# Nanobody recognition of Hydra vulgaris L-dopachrome isomerase

The target is L-dopachrome isomerase from Hydra vulgaris: MPCLRIETNVSKESFNQEKMANELLEAIAKSMGKPIEYCMVVIVPDTLIFTGVDKTGKLPSVNASLMSIGCLGLKENKKLVAVLYPIIQKYLGVNEGLCYIQFKDVPSKDLSYKNMTFHDILG

The starting nanobody, numbered sequentially like the target: QVQLVESGGALVQPGGSLRLSCAASGFTVRIYLMRWYRQAPGKEREWVAGMLPTTGSTSYEDSVKGRFTISRDDARNTVYLQMNSLKPEDTAVYYCNVKTVKSYWGQGTQVTVSS

Here is the predicted structure of the unmutated complex.
């Protein structure tokens, strides 16, 4: 179950959040080979972000994570980078050097759904 | 204070060319996403071209690919849209846009393609 969370200092009024979320959902589903109904995108705008190169928080910046049970790894993550960065940059205007995406491959025991763990669902 | 001032819009014949300019102040064009949009009468404003910060990688709406070129002059802090092989359907008000943590627009410049 892929879940992409994007934290950004970009103002929520300055971009089309729904279009961005839908494009990301489609890109994740296609790139990871997952049905889109199992994908989730969370966008958290208006968030304070400071970096060593921008101590004023005025440059568009992104701190993101993509969590999944499987379907992550060096080759898979490079493919995801190639599809996710262009979309994020198109909507948020972020410089690639101010955009971090963490990839989290989680065991089924560490994620719950429908009041149970995915270990109970998947084994 | 962020300002964008477009210029260069004109009446031109089909097949002709125009170069639009967007003079920017209050920020550095190199480090932000710079975009051109256009709005025809009775239509929604639509994206035309974009230039990514730093790398300067460009992208275009399908109907203008090969005809329009976005560029920038970092020394003059100015962004351009070179429009070639103009068609009547390119008639619109053209807007320069900068994407910071907010979004800022210029006043627009009118391009009319008609015989």
């Amino acid at each position: 179950m892929p879940c992409l969370r994007i934290e950004t200092n970009v103002s929520k009024e300055s971009f089309n959040q729904e279009k961005m979320a839908n494009e990301l959902l489609e890109a994740i589903a296609k790139s990871m080979g997952k049905p889109i109904e199992y994908c989730m995108v969370v966008i958290v705008p208006d968030t304070l972000i400071f970096t060593g190169v921008d101590k004023t928080g005025k440059l568009p910046s992104v701190n993101a994570s993509l969590m999944s049970i499987g379907c992550l790894g060096l080759k898979e993550n490079k493919k995801l980078v190639a599809v996710l960065y262009p979309i994020i940059q198109k909507y948020l205007g972020v410089n690639e050097g101010l955009c971090y995406i963490q990839f989290k491959d989680v065991p089924s025991k560490d994620l719950s759904y429908k009041n149970m763990t995915f270990h109970d669902i998947l084994g | 204070q962020v300002q964008l001032v477009e210029s260069g819009g004109a009446l031109v014949q089909p097949g002709g060319s125009l170069r639009l300019s967007c003079a920017a102040s209050g920020f550095t064009v190199r480090i932000y996403l710079m975009r051109w949009y256009r709005q025809a009468p009775g239509k929604e404003r639509e994206w035309v071209a974009g230039m990514l910060p730093t790398t300067g990688s460009t992208s275009y709406e399908d109907s203008v690919k090969g005809r329009f070129t976005i560029s920038r002059d970092d020394a003059r802090n100015t962004v351009y849209l070179q429009m070639n092989s103009l068609k009547p359907e390119d008639t619109a008000v053209y807007y320069c846009n900068v994407k910071t943590v907010k979004s800022y627009w210029g006043q627009g410049t009118q391009v009319t393609v008609s015989s």

All structures here are computed, and every effect on binding reflects a calculated assessment of the interface, not a laboratory measurement.

## CDR2 and the flanking loops

The first design changes L to K at position 52, in CDR2, and predicted affinity decreases. L52 packs against target Q89, whereas the lysine variant cannot be placed reliably. A flexible, charged side chain may suit this contact less well than a nonpolar one.

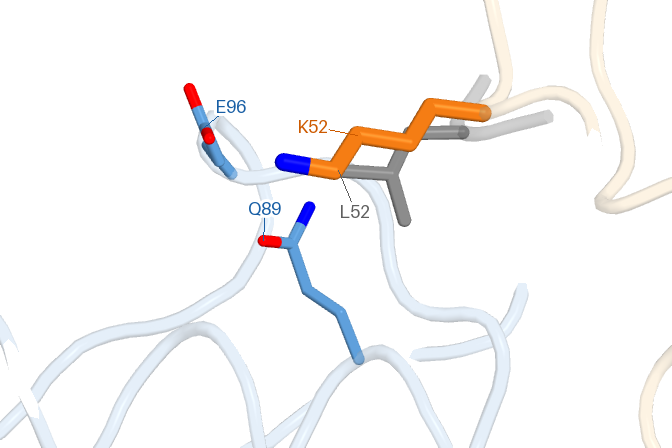
L to K at position 52 near target Q89 and E96, with the old side chain gray, the new one orange and target residues blue. Throughout, dashed lines are the polar contacts of just the one model drawn; the text follows the consensus of the predictions, so the two can differ.

The next design combines I to Y at position 31, Y to M at 32, L to A at 52 and K to Q at 102. Predicted affinity again decreases, and the binding mode becomes uncertain. Binder I31 and K102 only graze the target, so disturbed packing of Y32 on target L59 and P60, or of L52 on Q89, is the likelier cause.

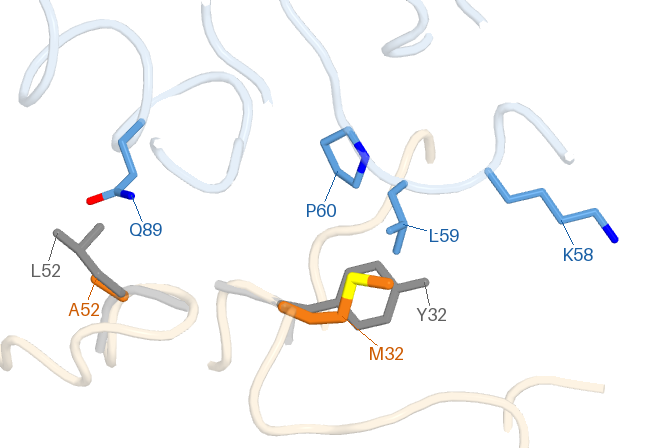
Y to M at position 32 and L to A at 52, with target L59, P60 and Q89.

In CDR3, V to Q at position 101 with K to T at 102 decreases predicted affinity. V101 packs on target N9, V10 and P60, and its backbone hydrogen-bonds to S11 and S14. No dependable pose emerges, perhaps because polar glutamine fits this partly nonpolar site poorly, though the edits are not separated.

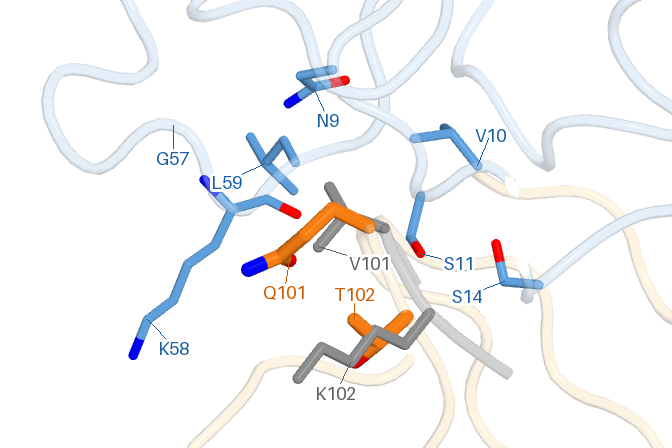
V to Q at position 101 and K to T at 102, beside target N9, V10, S11 and S14.

With T to N at both positions 54 and 55, predicted affinity is essentially unchanged, and the starting design remains the current lead. The hydrogen bond from T54 to target N95 fades to a light touch, while position 55 still just brushes target E96. That bond appears dispensable.

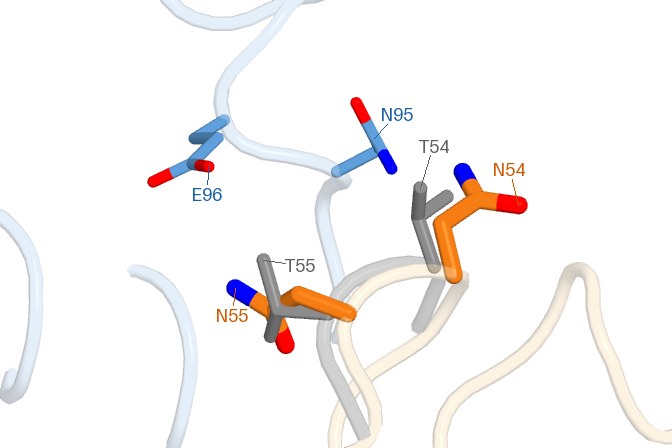
T to N at positions 54 and 55, with target N95 and E96.

## Contacts across the three loops

Y to F at position 32, L to F at 52, P to I at 53 and V to N at 101 together bring a large decrease in predicted affinity. The original residues all pack on the target, including P53 against N95. With all three loops altered and no trustworthy complex, no single edit can be blamed.

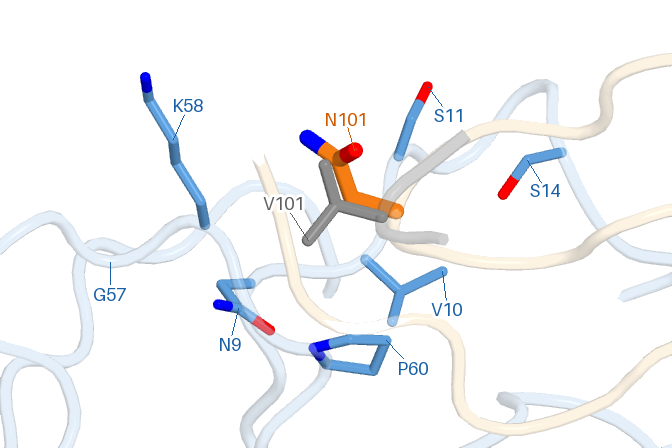
V to N at position 101, laid onto the earlier design's pose near target N9, V10, S11 and P60.

For S to H at position 103 alone, predicted affinity decreases sharply. The small CDR3 serine lies against target S14, and the histidine variant has no settled pose. There is probably too little room for a ring.

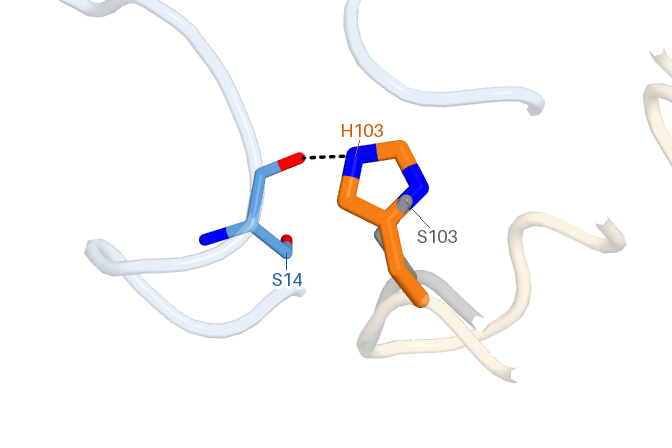
S to H at position 103, beside target S14.

Pairing T to H at position 54 with T to I at 100 also decreases predicted affinity greatly, leaving the pose unresolved. Binder T54 bonds to target N95, while T100 skims V10, P60 and L92. Since the N95 bond was lost earlier without cost, added bulk at either position is a more plausible explanation.

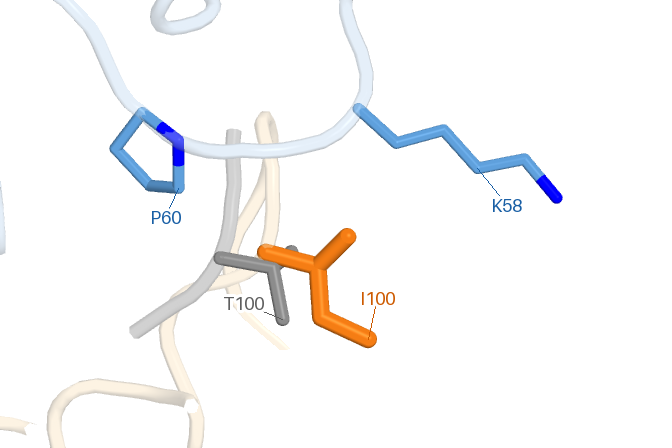
T to I at position 100, with target K58 and P60.

A design carrying Y to W at position 32 and L to F at 52 shows a steep decrease in predicted affinity. Both edits enlarge residues already touching the target, at L59 and P60 and at Q89 respectively. Crowding is possible, but no reliable structure confirms it.

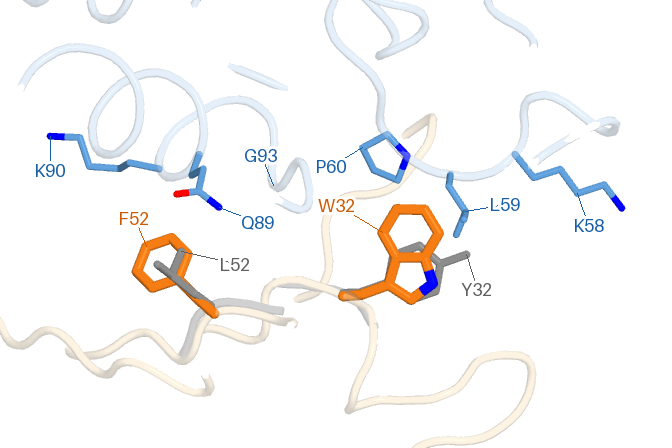
Y to W at position 32 and L to F at 52, laid onto the earlier design's pose near target L59, P60 and Q89.

P to S at position 53 produces a large decrease in predicted affinity and an uncertain placement. Serine removes the ring that rests on target N95 and frees the backbone, so proline may serve both to pack and to shape CDR2.

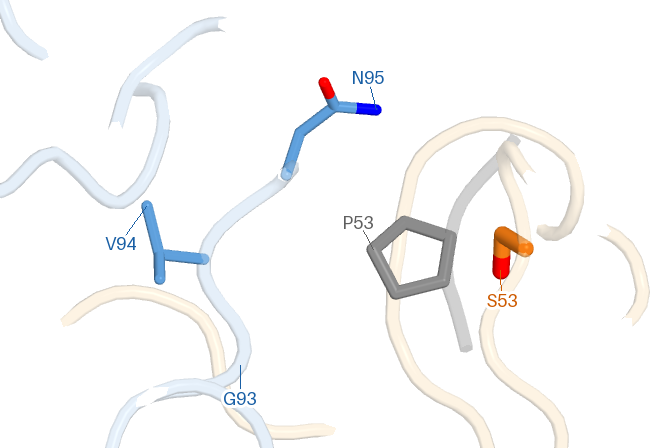
P to S at position 53, laid onto the earlier design's pose beside target G93, V94 and N95.

## CDR3 against target V10 and L92

When K to L at position 99 accompanies V to I at 101, predicted affinity increases, and this design becomes the current lead. K99 hydrogen-bonded to target S14 and packed on S14 and L92; leucine instead packs on V10 and L92, plausibly a better match for these hydrocarbon side chains.

I101 keeps the contact with target N9 and the backbone bond to S11, but trades packing on V10 and P60 for K58. The backbone bond to target S14 passes from binder position 101 to S103, and P53 loosens from target N95.

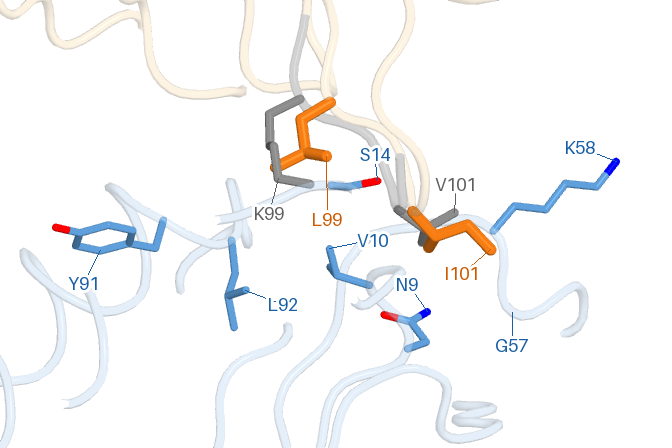
K to L at position 99 and V to I at 101, with target N9, V10, S14, K58 and L92.

Built on this lead, I to M at position 31, L to I at 99, I to P at 101 and S to N at 103 decrease predicted affinity substantially. The model finds no convincing pose. Proline lacks an amide hydrogen and could disrupt backbone pairing with target S11, although the contacts of L99 and S103 are also at risk.

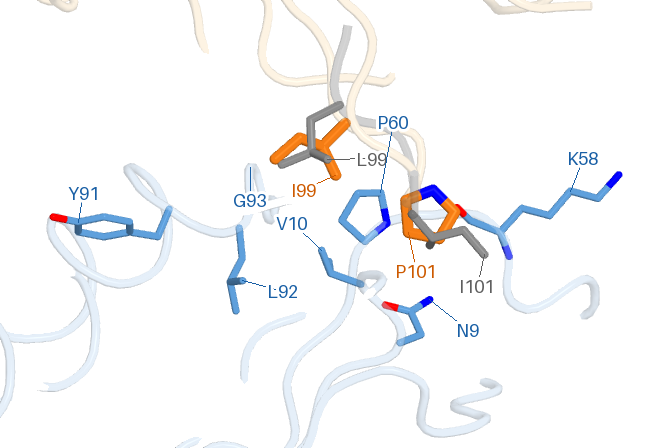
L to I at position 99 and I to P at 101, near target N9, V10, K58 and L92.

Predicted affinity also decreases with L to S at position 99, and the pose is doubtful. Short, polar serine presumably cannot replace leucine's packing on target V10 and L92.

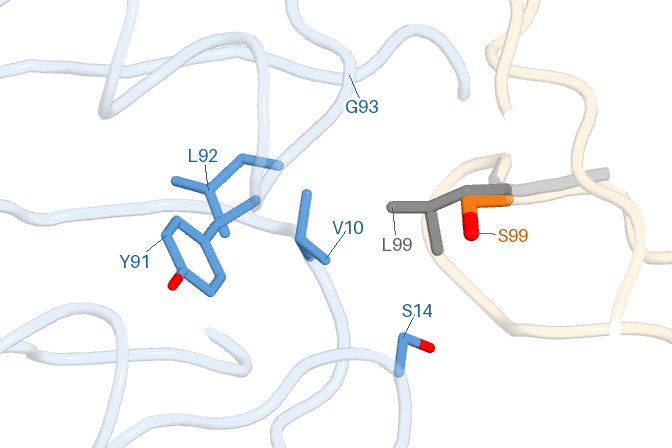
L to S at position 99, with target V10 and L92.

P to T at position 53 plus K to N at 102 gives a large decrease in predicted affinity, without a well-defined complex. Both residues make only glancing contacts in the current lead, so these do not explain the result. A role for proline in loop shape would fit the earlier serine result.

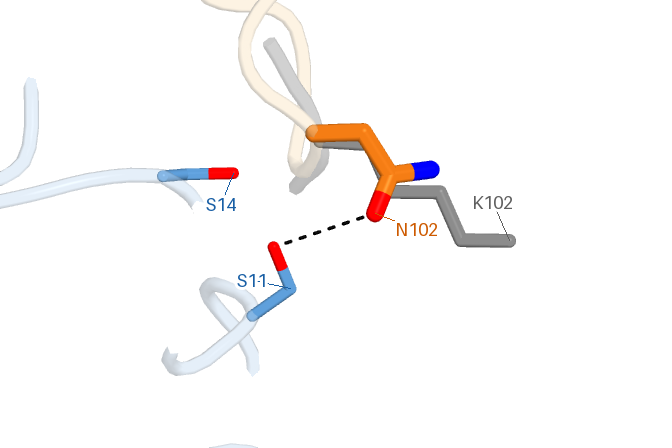
K to N at position 102, beside target S11 and S14.

## The Q89–K90 helix and the K58–P60 loop

With L to V at position 52, predicted affinity increases greatly, making this the current lead. Valine still packs on target Q89. Elsewhere, binder R35 gains a hydrogen bond to the backbone of target S14 and binder S59 packs on target K90, while T54 loses its bond to N95. The shorter nonpolar side chain may let the nanobody settle more closely.

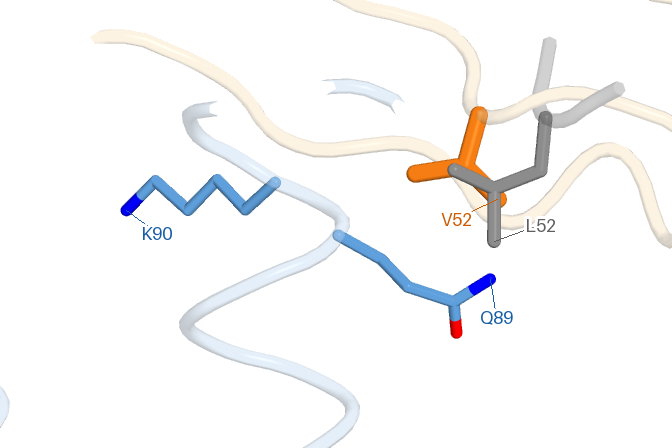
L to V at position 52, with target Q89 and K90.

Reversing an earlier edit, I to V at position 101 decreases predicted affinity, so isoleucine stays. Both residues pack on target N9 and K58 and pair with the S11 backbone. The contacts do not distinguish them, but isoleucine's extra carbon may fill the site better.

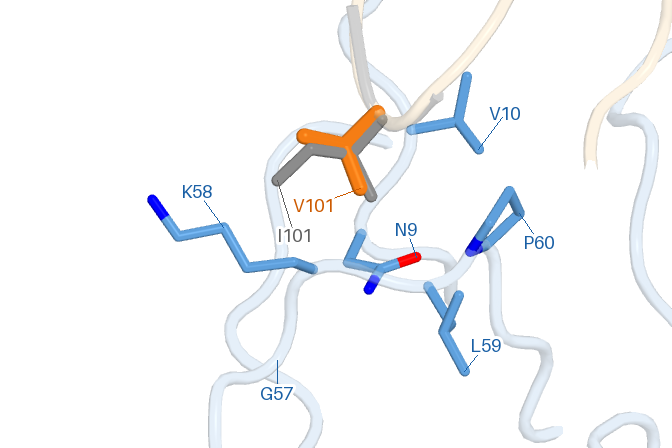
I to V at position 101, near target N9, V10, K58 and P60.

Combining R to K at position 35, V to T at 52, P to N at 53 and K to R at 102 causes a steep decrease in predicted affinity. No reliable pose remains. The edits may jeopardize R35's bond to target S14 and put polar groups where V52 and P53 pack on target Q89 and G93; their separate effects are unknown.

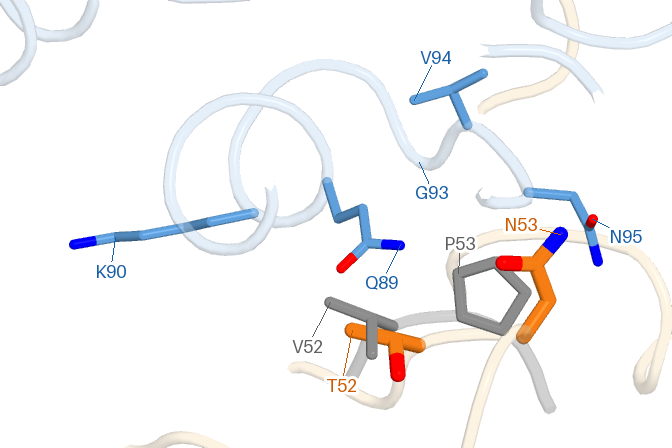
V to T at position 52 and P to N at 53, with target Q89, K90 and G93.

Another design makes four edits: I to L at position 31, Y to F at 32, S to K at 57 and T to R at 100. Predicted affinity increases, and it becomes the current lead. F32 retains packing on target L59 and P60, suggesting that tyrosine's hydroxyl is unnecessary. Binder L31 and K57 make faint new contacts with target N95 and P86 respectively, and R100 only brushes P60. Binder T54 regains its bond to N95 and I101 packs on P60, but no individual edit can be credited.

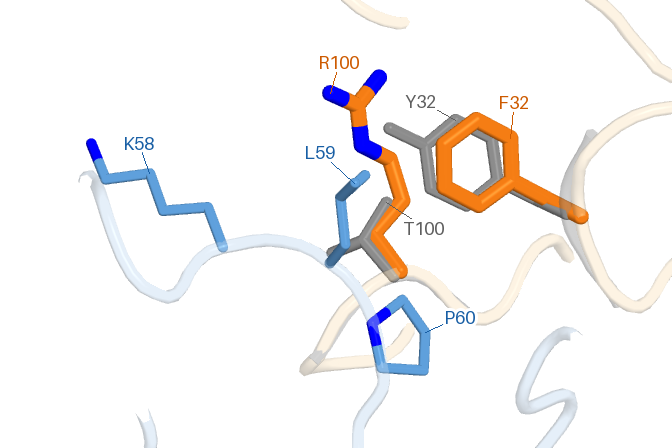
Y to F at position 32 and T to R at 100, with target K58, L59 and P60.

## What the target asks of a binder

This last lead is the best design overall, with a confidently modelled interface and predicted affinity far above the start. It carries L31, F32, V52, K57, L99, R100 and I101.

Its sequence is: QVQLVESGGALVQPGGSLRLSCAASGFTVRLFLMRWYRQAPGKEREWVAGMVPTTGKTSYEDSVKGRFTISRDDARNTVYLQMNSLKPEDTAVYYCNVLRIKSYWGQGTQVTVSS

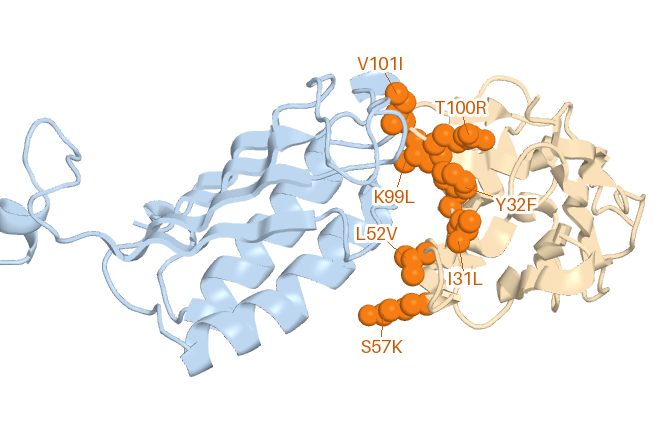
The final complex, with the target pale blue, the binder pale orange and side chains that differ from the start as orange spheres.

The predictions favor well-fitted nonpolar side chains: leucine at binder position 99 against target V10 and L92, isoleucine at 101 against N9 and K58–P60, and valine at 52 against Q89. The favored designs keep a phenylalanine or tyrosine ring at 32 over target L59 and P60, and proline at 53 beside G93 and N95. Their polar contacts center on target S11, paired with the backbone of binder I101, and S14, held by binder R35 and a small serine at 103.

Single edits argue against lysine at 52, serine at 53 or 99, and histidine at 103. Larger aromatics at 32 and 52, and polar residues or proline at 101, also look unfavorable, though they appear only alongside other edits.